# Side-chain swaps in a minibinder against 3-dehydrosphinganine reductase

One target lysine, paired with two binder aspartates at once, marks the edge of this site on 3-dehydrosphinganine reductase from Petrosaviidae. The target sequence may cover just one domain of the enzyme, and the binder is a miniprotein of 65 residues. All structures and outcomes here are computed, so they forecast binding and do not measure it.

Target: MVEVNLMGTFHLIKAALPAMKQRGKETGLPASIAIMSSQAGQVGVYGYTAYSATKFGLRGLAEALQQEVIMDNIHVTLIFPPDTETPGLAQELKIRPEITNAIAASSGGMKADDVAQKALNGIKSAQFVVPCNFEGTMLSIATAGLSPQRSYLMAFNEVLGASLMRFVGLCFQWNWFSTIEKWHAKKKCK

Starting binder: QSSNEDLEIAKKLLKLLSSDKDLNPPNTTVIFDYRKKDDGEYVLIAIIFDKDTGKYRQIQIVFSQ

Folding the sequences together gives this model.
Amino acid sequence: MVEVNLMGTFHLIKAALPAMKQRGKETGLPASIAIMSSQAGQVGVYGYTAYSATKFGLRGLAEALQQEVIMDNIHVTLIFPPDTETPGLAQELKIRPEITNAIAASSGGMKADDVAQKALNGIKSAQFVVPCNFEGTMLSIATAGLSPQRSYLMAFNEVLGASLMRFVGLCFQWNWFSTIEKWHAKKKCK
Amino acid sequence: QSSNEDLEIAKKLLKLLSSDKDLNPPNTTVIFDYRKKDDGEYVLIAIIFDKDTGKYRQIQIVFSQ
């Protein structure tokens, strides 16, 4: 799963790049590569070890790729959706560990149409990091690191908010681990 | 947060791309190609052709399962 999906994504992008670069030269127009990650690619989630590893790996891929294509008028956009209201999510919730639901409950569901609109707006604005909801925005500030930021206003918000969001993140993390320890007092079937 | 969620989002995004006025000015033709790869990767290729200038623009959207 992880090797096939992450490395497969890299190989597809690598195969497409020569044509995108050539068309950029021929047309003088910008091009975009949008990569679908997840909030599980910004924070690890109980029961989703392989999925989170894959979605985190896409961030490293996207950051390196953006540096490599900056001179080709190619913009990389990394999208971080929350749980999205789809038939697939409904089936996933039936088998998801009970503890994972308790940890993830603060996100809530988001409609696929709304996620797509956020993604489109991010692509058109050449945003590198595209959060899809309020919790996603806070998580993006908490995990900004050295990711590209084109907006001076958003860069200012990231700098000013970093300490606060780290503190908030620690409080959530401590609560998550406490909840997990209590849950382990019960023997659970998946 | 599964590949099925990613696929549904991709379908919605493709629909939005095809109808966006900024990406589809009146004198352009949009070509979208939606493909499933052997390893479950999806590549969306949007080719925007400006009929007046003969220029092309490419947007590639890559999704993983």

The lysine is target K124, and its partners are binder D20 and D22. The binder's first helix lies on a largely nonpolar surface, while its third strand pairs with the target strand running from S32 to M36. Each variant is made from the best design so far, called the working design, and compared with it.

## 1. L13R and R57I

With L13R and R57I, the modelled interaction gets much weaker. Binder L13, in the first helix, rests against target A119, L120 and I123, while R57, in the third strand, touches target L29. The variant cannot be placed reliably, so its contacts are unknown. Forcing a charge into the nonpolar patch is a plausible cause, although the swaps are not tested separately.

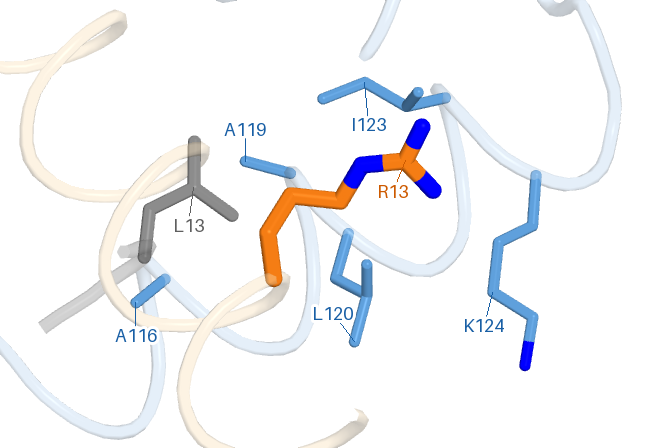
L13R laid onto the earlier pose near target A119, L120 and I123, with the old side chain gray, the new one orange and target residues blue. Here and below, any dashes link polar atoms that lie close in one sampled model; the text goes by what most predictions agree on, which may be fewer bonds.

## 2. Q1N and D20Y

The variant carrying Q1N and D20Y is predicted to bind worse. At the binder's N-terminus, Q1 hydrogen-bonds to target S38 and makes backbone hydrogen bonds with Y51 and E92. Asparagine has a shorter reach, and tyrosine cannot replace the salt bridge from loop residue D20 to target K124. Either could matter, but no dependable pose emerges.

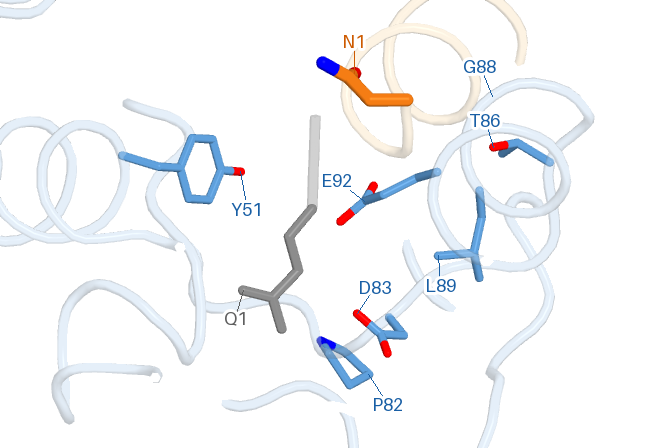
Q1N laid onto the earlier pose, near target Y51, D83 and E92.

## 3. I9L and K55E

Together, I9L and K55E are predicted to destabilize the complex. Binder I9 sits in the helix among target M36, P81, T84 and V115, and binder K55, in the third strand, touches target T27. Leucine branches differently from isoleucine and may fit this pocket less well, while K55E reverses a charge. The variant's placement is too uncertain to tell which matters.

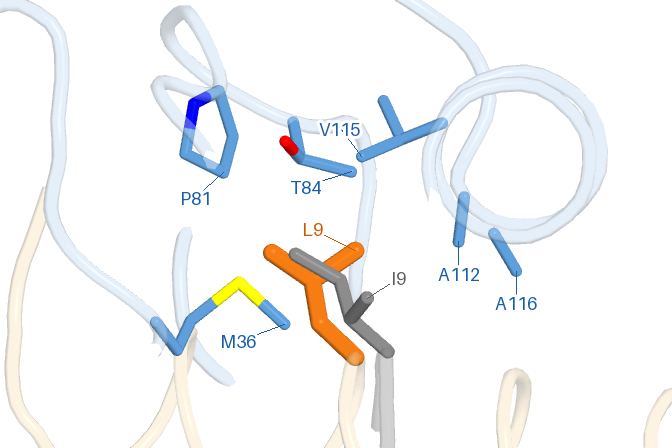
I9L among target M36, P81, T84 and V115.

## 4. D6T and E8N

Swapping in D6T and E8N leaves predicted binding about the same. Both lie in the binder helix. D6 touches target M36 and forms a salt bridge with target K55, whereas T6 makes no lasting contact. N8 meets target T86 as E8 does. The salt bridge seems dispensable here, though a new hydrogen bond from binder Y56 to target R23 may offset its loss.

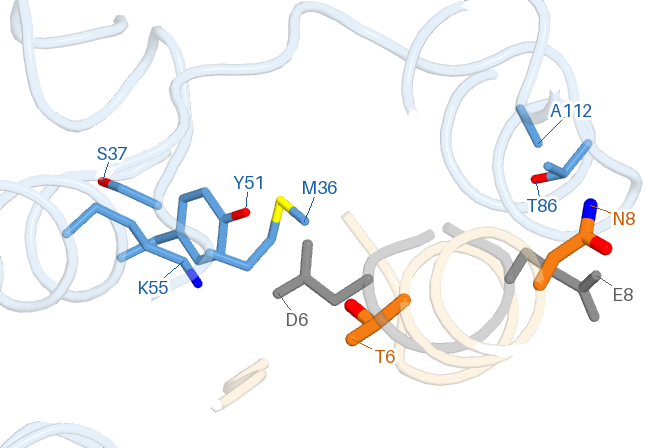
D6T and E8N near target M36, K55 and T86.

## 5. R57K and I59V

The predicted effect of R57K and I59V is neutral. In the binder's third strand, R57 lies against target L29, while K57 only grazes L29 and P30. Isoleucine and valine at 59 both just brush target S32. These conservative swaps alter marginal contacts, which may explain the indifference.

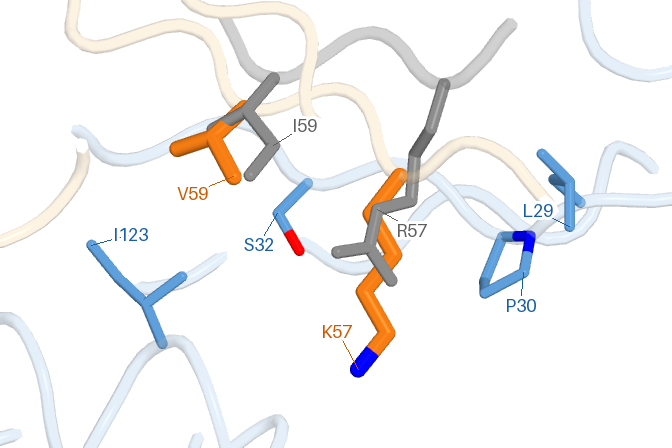
R57K and I59V beside target L29, P30 and S32.

## 6. L17F and R57F

L17F with R57F makes little difference to the modelled interaction. In the binder helix, F17 keeps leucine's contact with target L120 and also reaches I123. F57 rests on target P30 instead of L29. Both rings find nonpolar partners, but binder Q58 loses target M20 and its hydrogen bond to R23, so gains and losses may cancel.

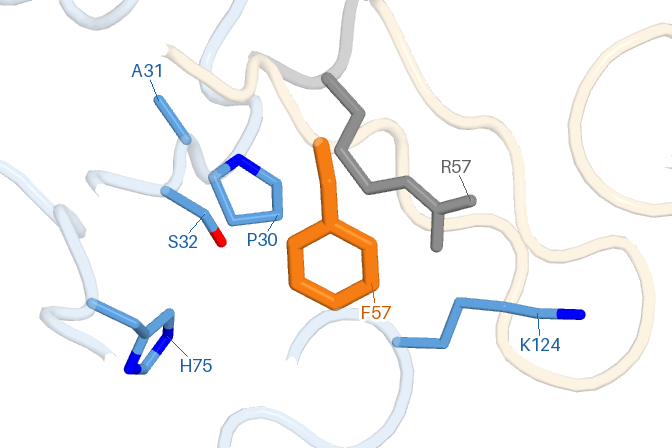
R57F near target P30, A31 and S32, with the old binder laid onto the new pose.

## 7. E8D and Q65R

Predicted binding holds steady with E8D and Q65R. The shorter D8 still touches target T86. At the binder's C-terminus, R65 keeps the backbone hydrogen bond that Q65 makes to target N5, and such a bond may depend little on the side chain.

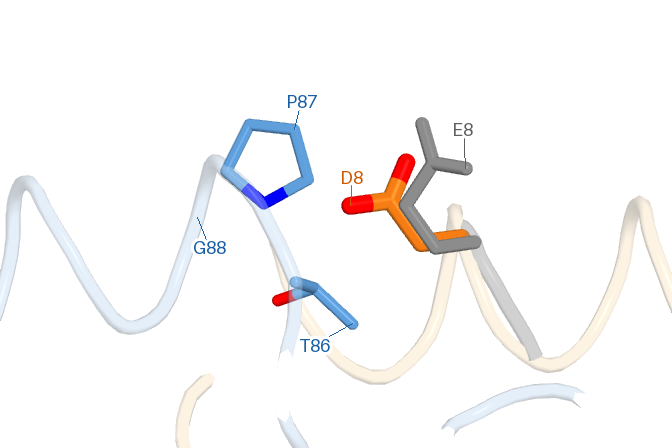
E8D beside target T86, P87 and G88.

## 8. L17I and K37E

L17I and K37E make the modelled interaction much stronger. Binder I17 only skims target L120, which L17 contacts more fully. In the binder's first strand, K37 has no consistent partner, whereas E37 lies against target L12, presumably through its methylene groups. Elsewhere, binder Y56 gains a hydrogen bond to target R23 and V62 reaches target I35, although several other contacts lapse.

These shifts do not clearly explain so large a gain, and neither swap can take sole credit. Both are carried forward in the new working design.

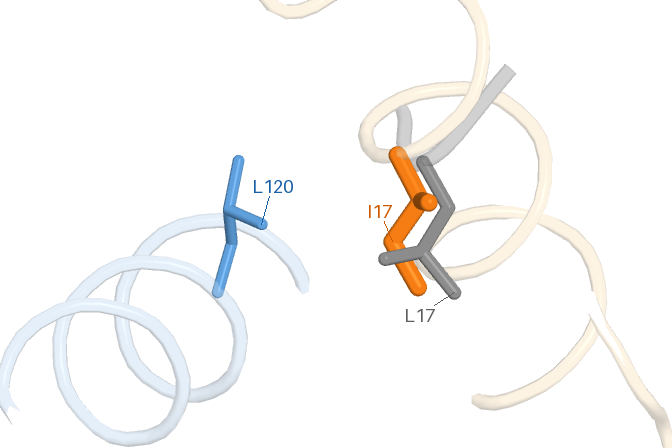
L17I next to target L120.

## 9. Y56I and V62L

Combining Y56I and V62L is predicted to destabilize the complex severely. Both sit in the binder's third strand. I56 still touches target R23 but lacks tyrosine's hydrogen bond to it. L62 keeps the backbone pairing with target A34 and M36, while its side chain trades target I35 for L12 and I13. Neighboring binder R57 and I59 also lose contacts, suggesting that the strand sits less well.

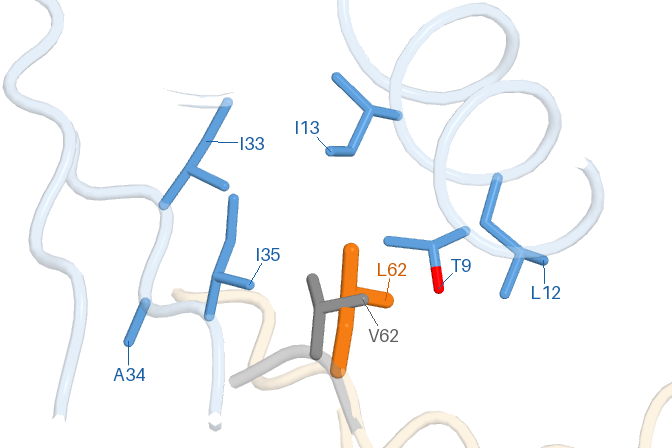
V62L among target L12, I13, A34 and I35.

## 10. L16N and F63Y

For L16N with F63Y, the predicted effect is negative. In the binder helix, L16 rests on target A116 and Q117, but the polar N16 makes only glancing contact with that surface. In the third strand, Y63 meets target M36 just as F63 does. Lost nonpolar packing at 16 is the likelier cause, though the added hydroxyl could contribute.

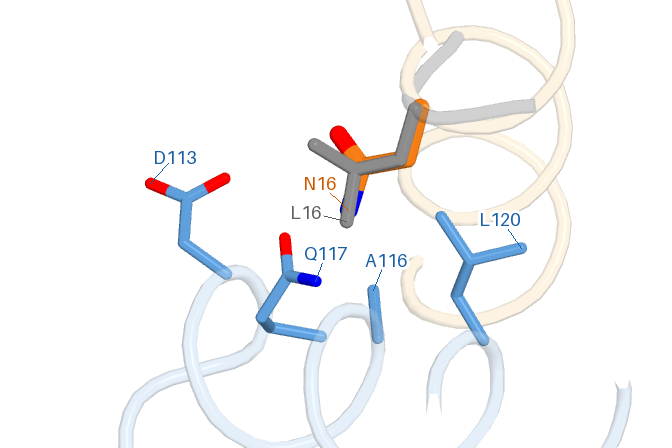
L16N near target D113, A116, Q117 and L120.

## 11. Q1R and L16R

With Q1R and L16R, the binder is predicted to bind worse. R1 abandons glutamine's hydrogen bonds around target S38, Y51, D83 and E92 and touches target M1 instead. R16 retains target A116 and Q117, hydrogen-bonds to Q117 and forms a salt bridge with D113, but binder K12 loses its own bridge to that aspartate. The new bridge may thus merely replace an old one, leaving the N-terminal losses unpaid.

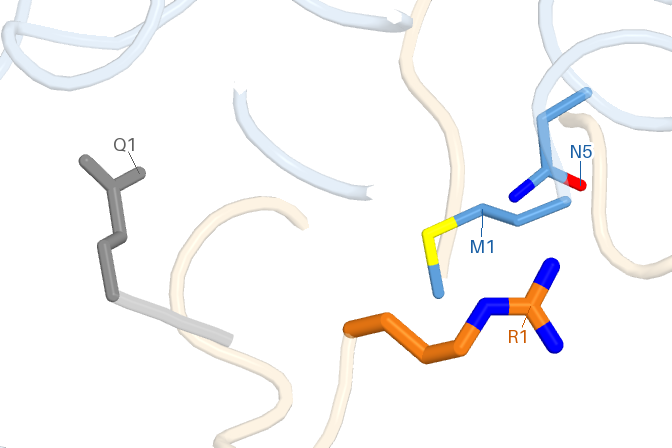
Q1R near target M1 and N5, with the old binder laid onto the new pose.

## 12. E8K and Q58K

The modelled interaction weakens sharply with E8K and Q58K. Binder K8 keeps target T86 and adds A112. K58 preserves the backbone pairing with target S32 and adds M20. However, binder Y56 loses its hydrogen bond to target R23, and V62 loses I35. Repulsion between the new lysine at 58 and nearby R23 is one possible reason, but the swaps are not separated.

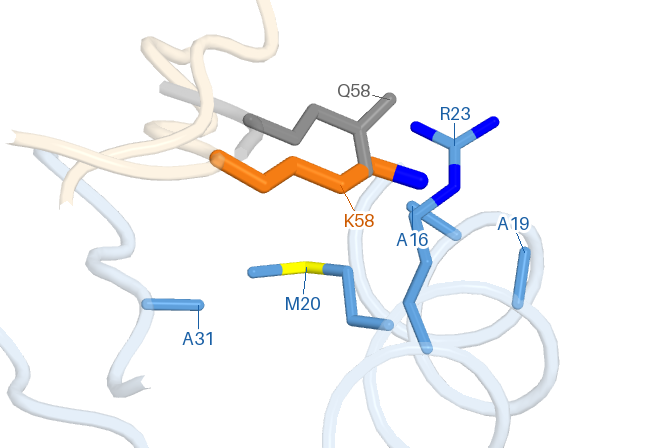
Q58K near target A16, M20 and R23.

## 13. K12Y and I17L

K12Y and I17L have a strongly negative predicted effect. In the binder helix, Y12 still touches target A112 and D113 but cannot form lysine's salt bridge with D113. L17 regains fuller contact with target L120, while binder I9 loses target M36 and L13 loses I123. The missing bridge may contribute, but the variant also undoes one of the swaps from variant 8, so the cause is ambiguous.

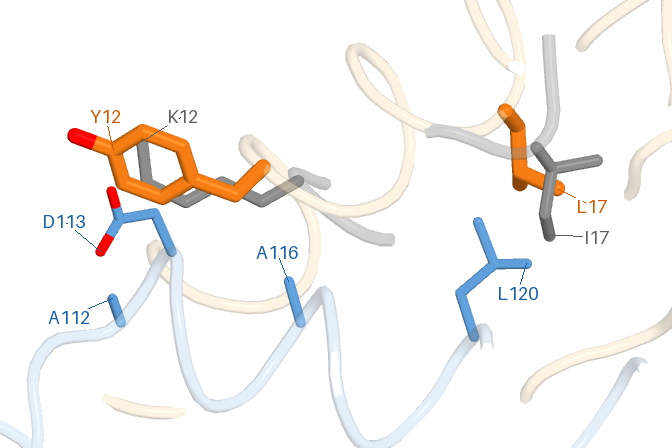
K12Y and I17L along target A112, D113, A116 and L120.

## 14. G40H and V62H

The pair G40H and V62H is predicted to stabilize the complex. In the binder's second strand, G40 makes no regular contact, whereas H40 reaches target V4 as binder D39 lets go of it. H62 keeps valine's backbone pairing and its contact with target I35, and adds L12 and I13. Leucine in variant 9 also reaches those two but gives up I35, so the flat ring may cover this patch better. The credit cannot be divided, and both histidines join the working design.

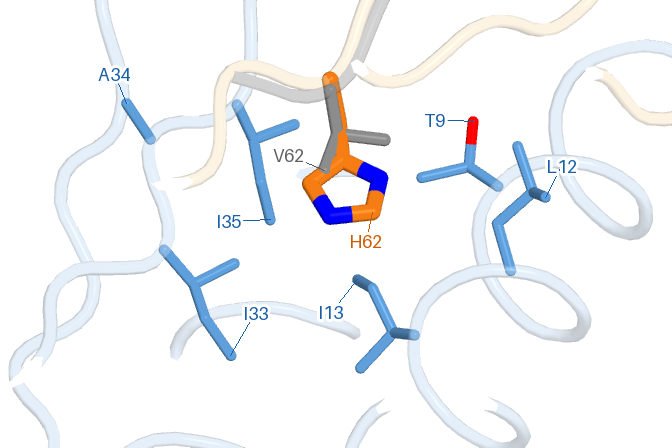
V62H among target L12, I13, A34 and I35.

## 15. N4E and Y56I

A variant with N4E and Y56I is predicted to bind far worse. In the binder helix, N4 hardly reaches target G88, while E4 contacts it and hydrogen-bonds to its backbone. Y56 spans target R23 and T27, but I56 keeps only R23. Binder S2, E5 and L13 also lose contacts. Y56I appears in two large predicted losses, which points to a need for tyrosine, although it is never tested alone.

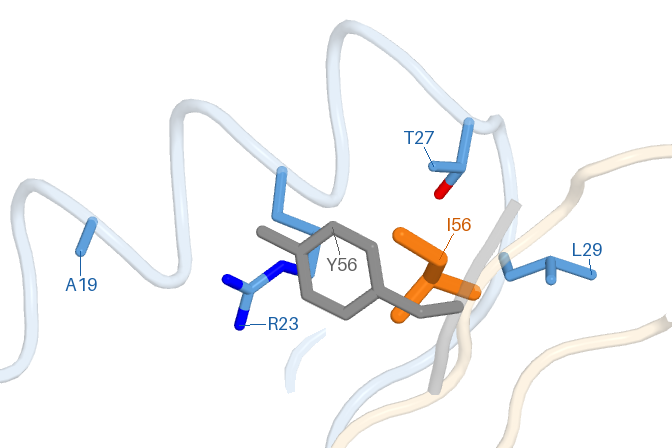
Y56I near target R23, T27 and L29.

## 16. S2Q and L23Y

With S2Q and L23Y, both in binder loops, the modelled interaction gets weaker. S2 makes a backbone hydrogen bond with target E92, whereas Q2 lies against Y51. Y23 adds target I123 to leucine's contact with K124. The binder shifts, gaining contacts through its N27 and T29, but Q1 loses hydrogen bonds to target S38 and Y51. The bulkier side chains may displace the N-terminus from its polar partners.

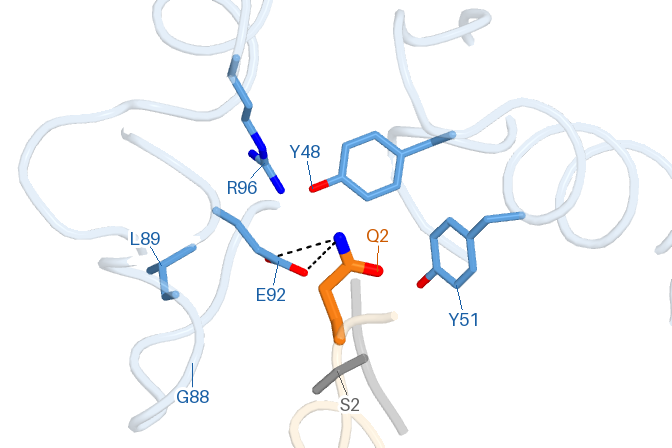
S2Q near target Y48, Y51 and E92.

## What the target wants from a binder

The best design overall is variant 14, which carries L17I, K37E, G40H and V62H. It is predicted to bind far better than the starting design, and its interface is modelled with confidence.

Final binder: QSSNEDLEIAKKLLKLISSDKDLNPPNTTVIFDYRKEDDHEYVLIAIIFDKDTGKYRQIQIHFSQ

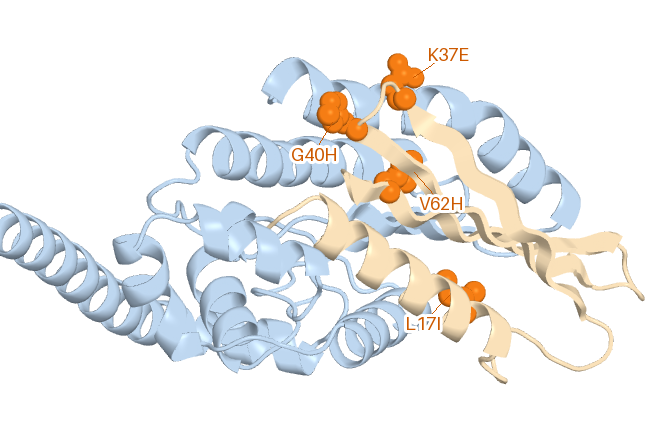
The final complex, with the target pale blue, the binder pale orange and the side chains that differ from the start as orange spheres.

Because the swaps come in pairs, preferences at single positions remain inferences. The predictions favor a nonpolar helix face, with binder I9, L13 and L16 covering the target surface around M36, V115, A116, L120 and I123. Charged partners border it: binder K12 for target D113, and D20 and D22 for target K124. A glutamine at binder position 1 supplies hydrogen bonds around target S38 and Y51.

Along the sheet, the predictions favor backbone pairing from binder 58, 60 and 62 to target S32, A34 and M36, with tyrosine at 56 against target R23 and T27. They also favor I17 together with E37, and H40 together with H62, the last three reaching the target helix that bears V4, L12 and I13. Binder positions 6, 57, 59 and 65 tolerate some change, as does position 8 with asparagine or aspartate.

The predictions argue against polar or charged residues at binder 13 and 16, leucine at 9, lysine at 58 and isoleucine at 56. They likewise discourage giving up the salt bridges at 12 and 20 or disturbing the N-terminal hydrogen bonds.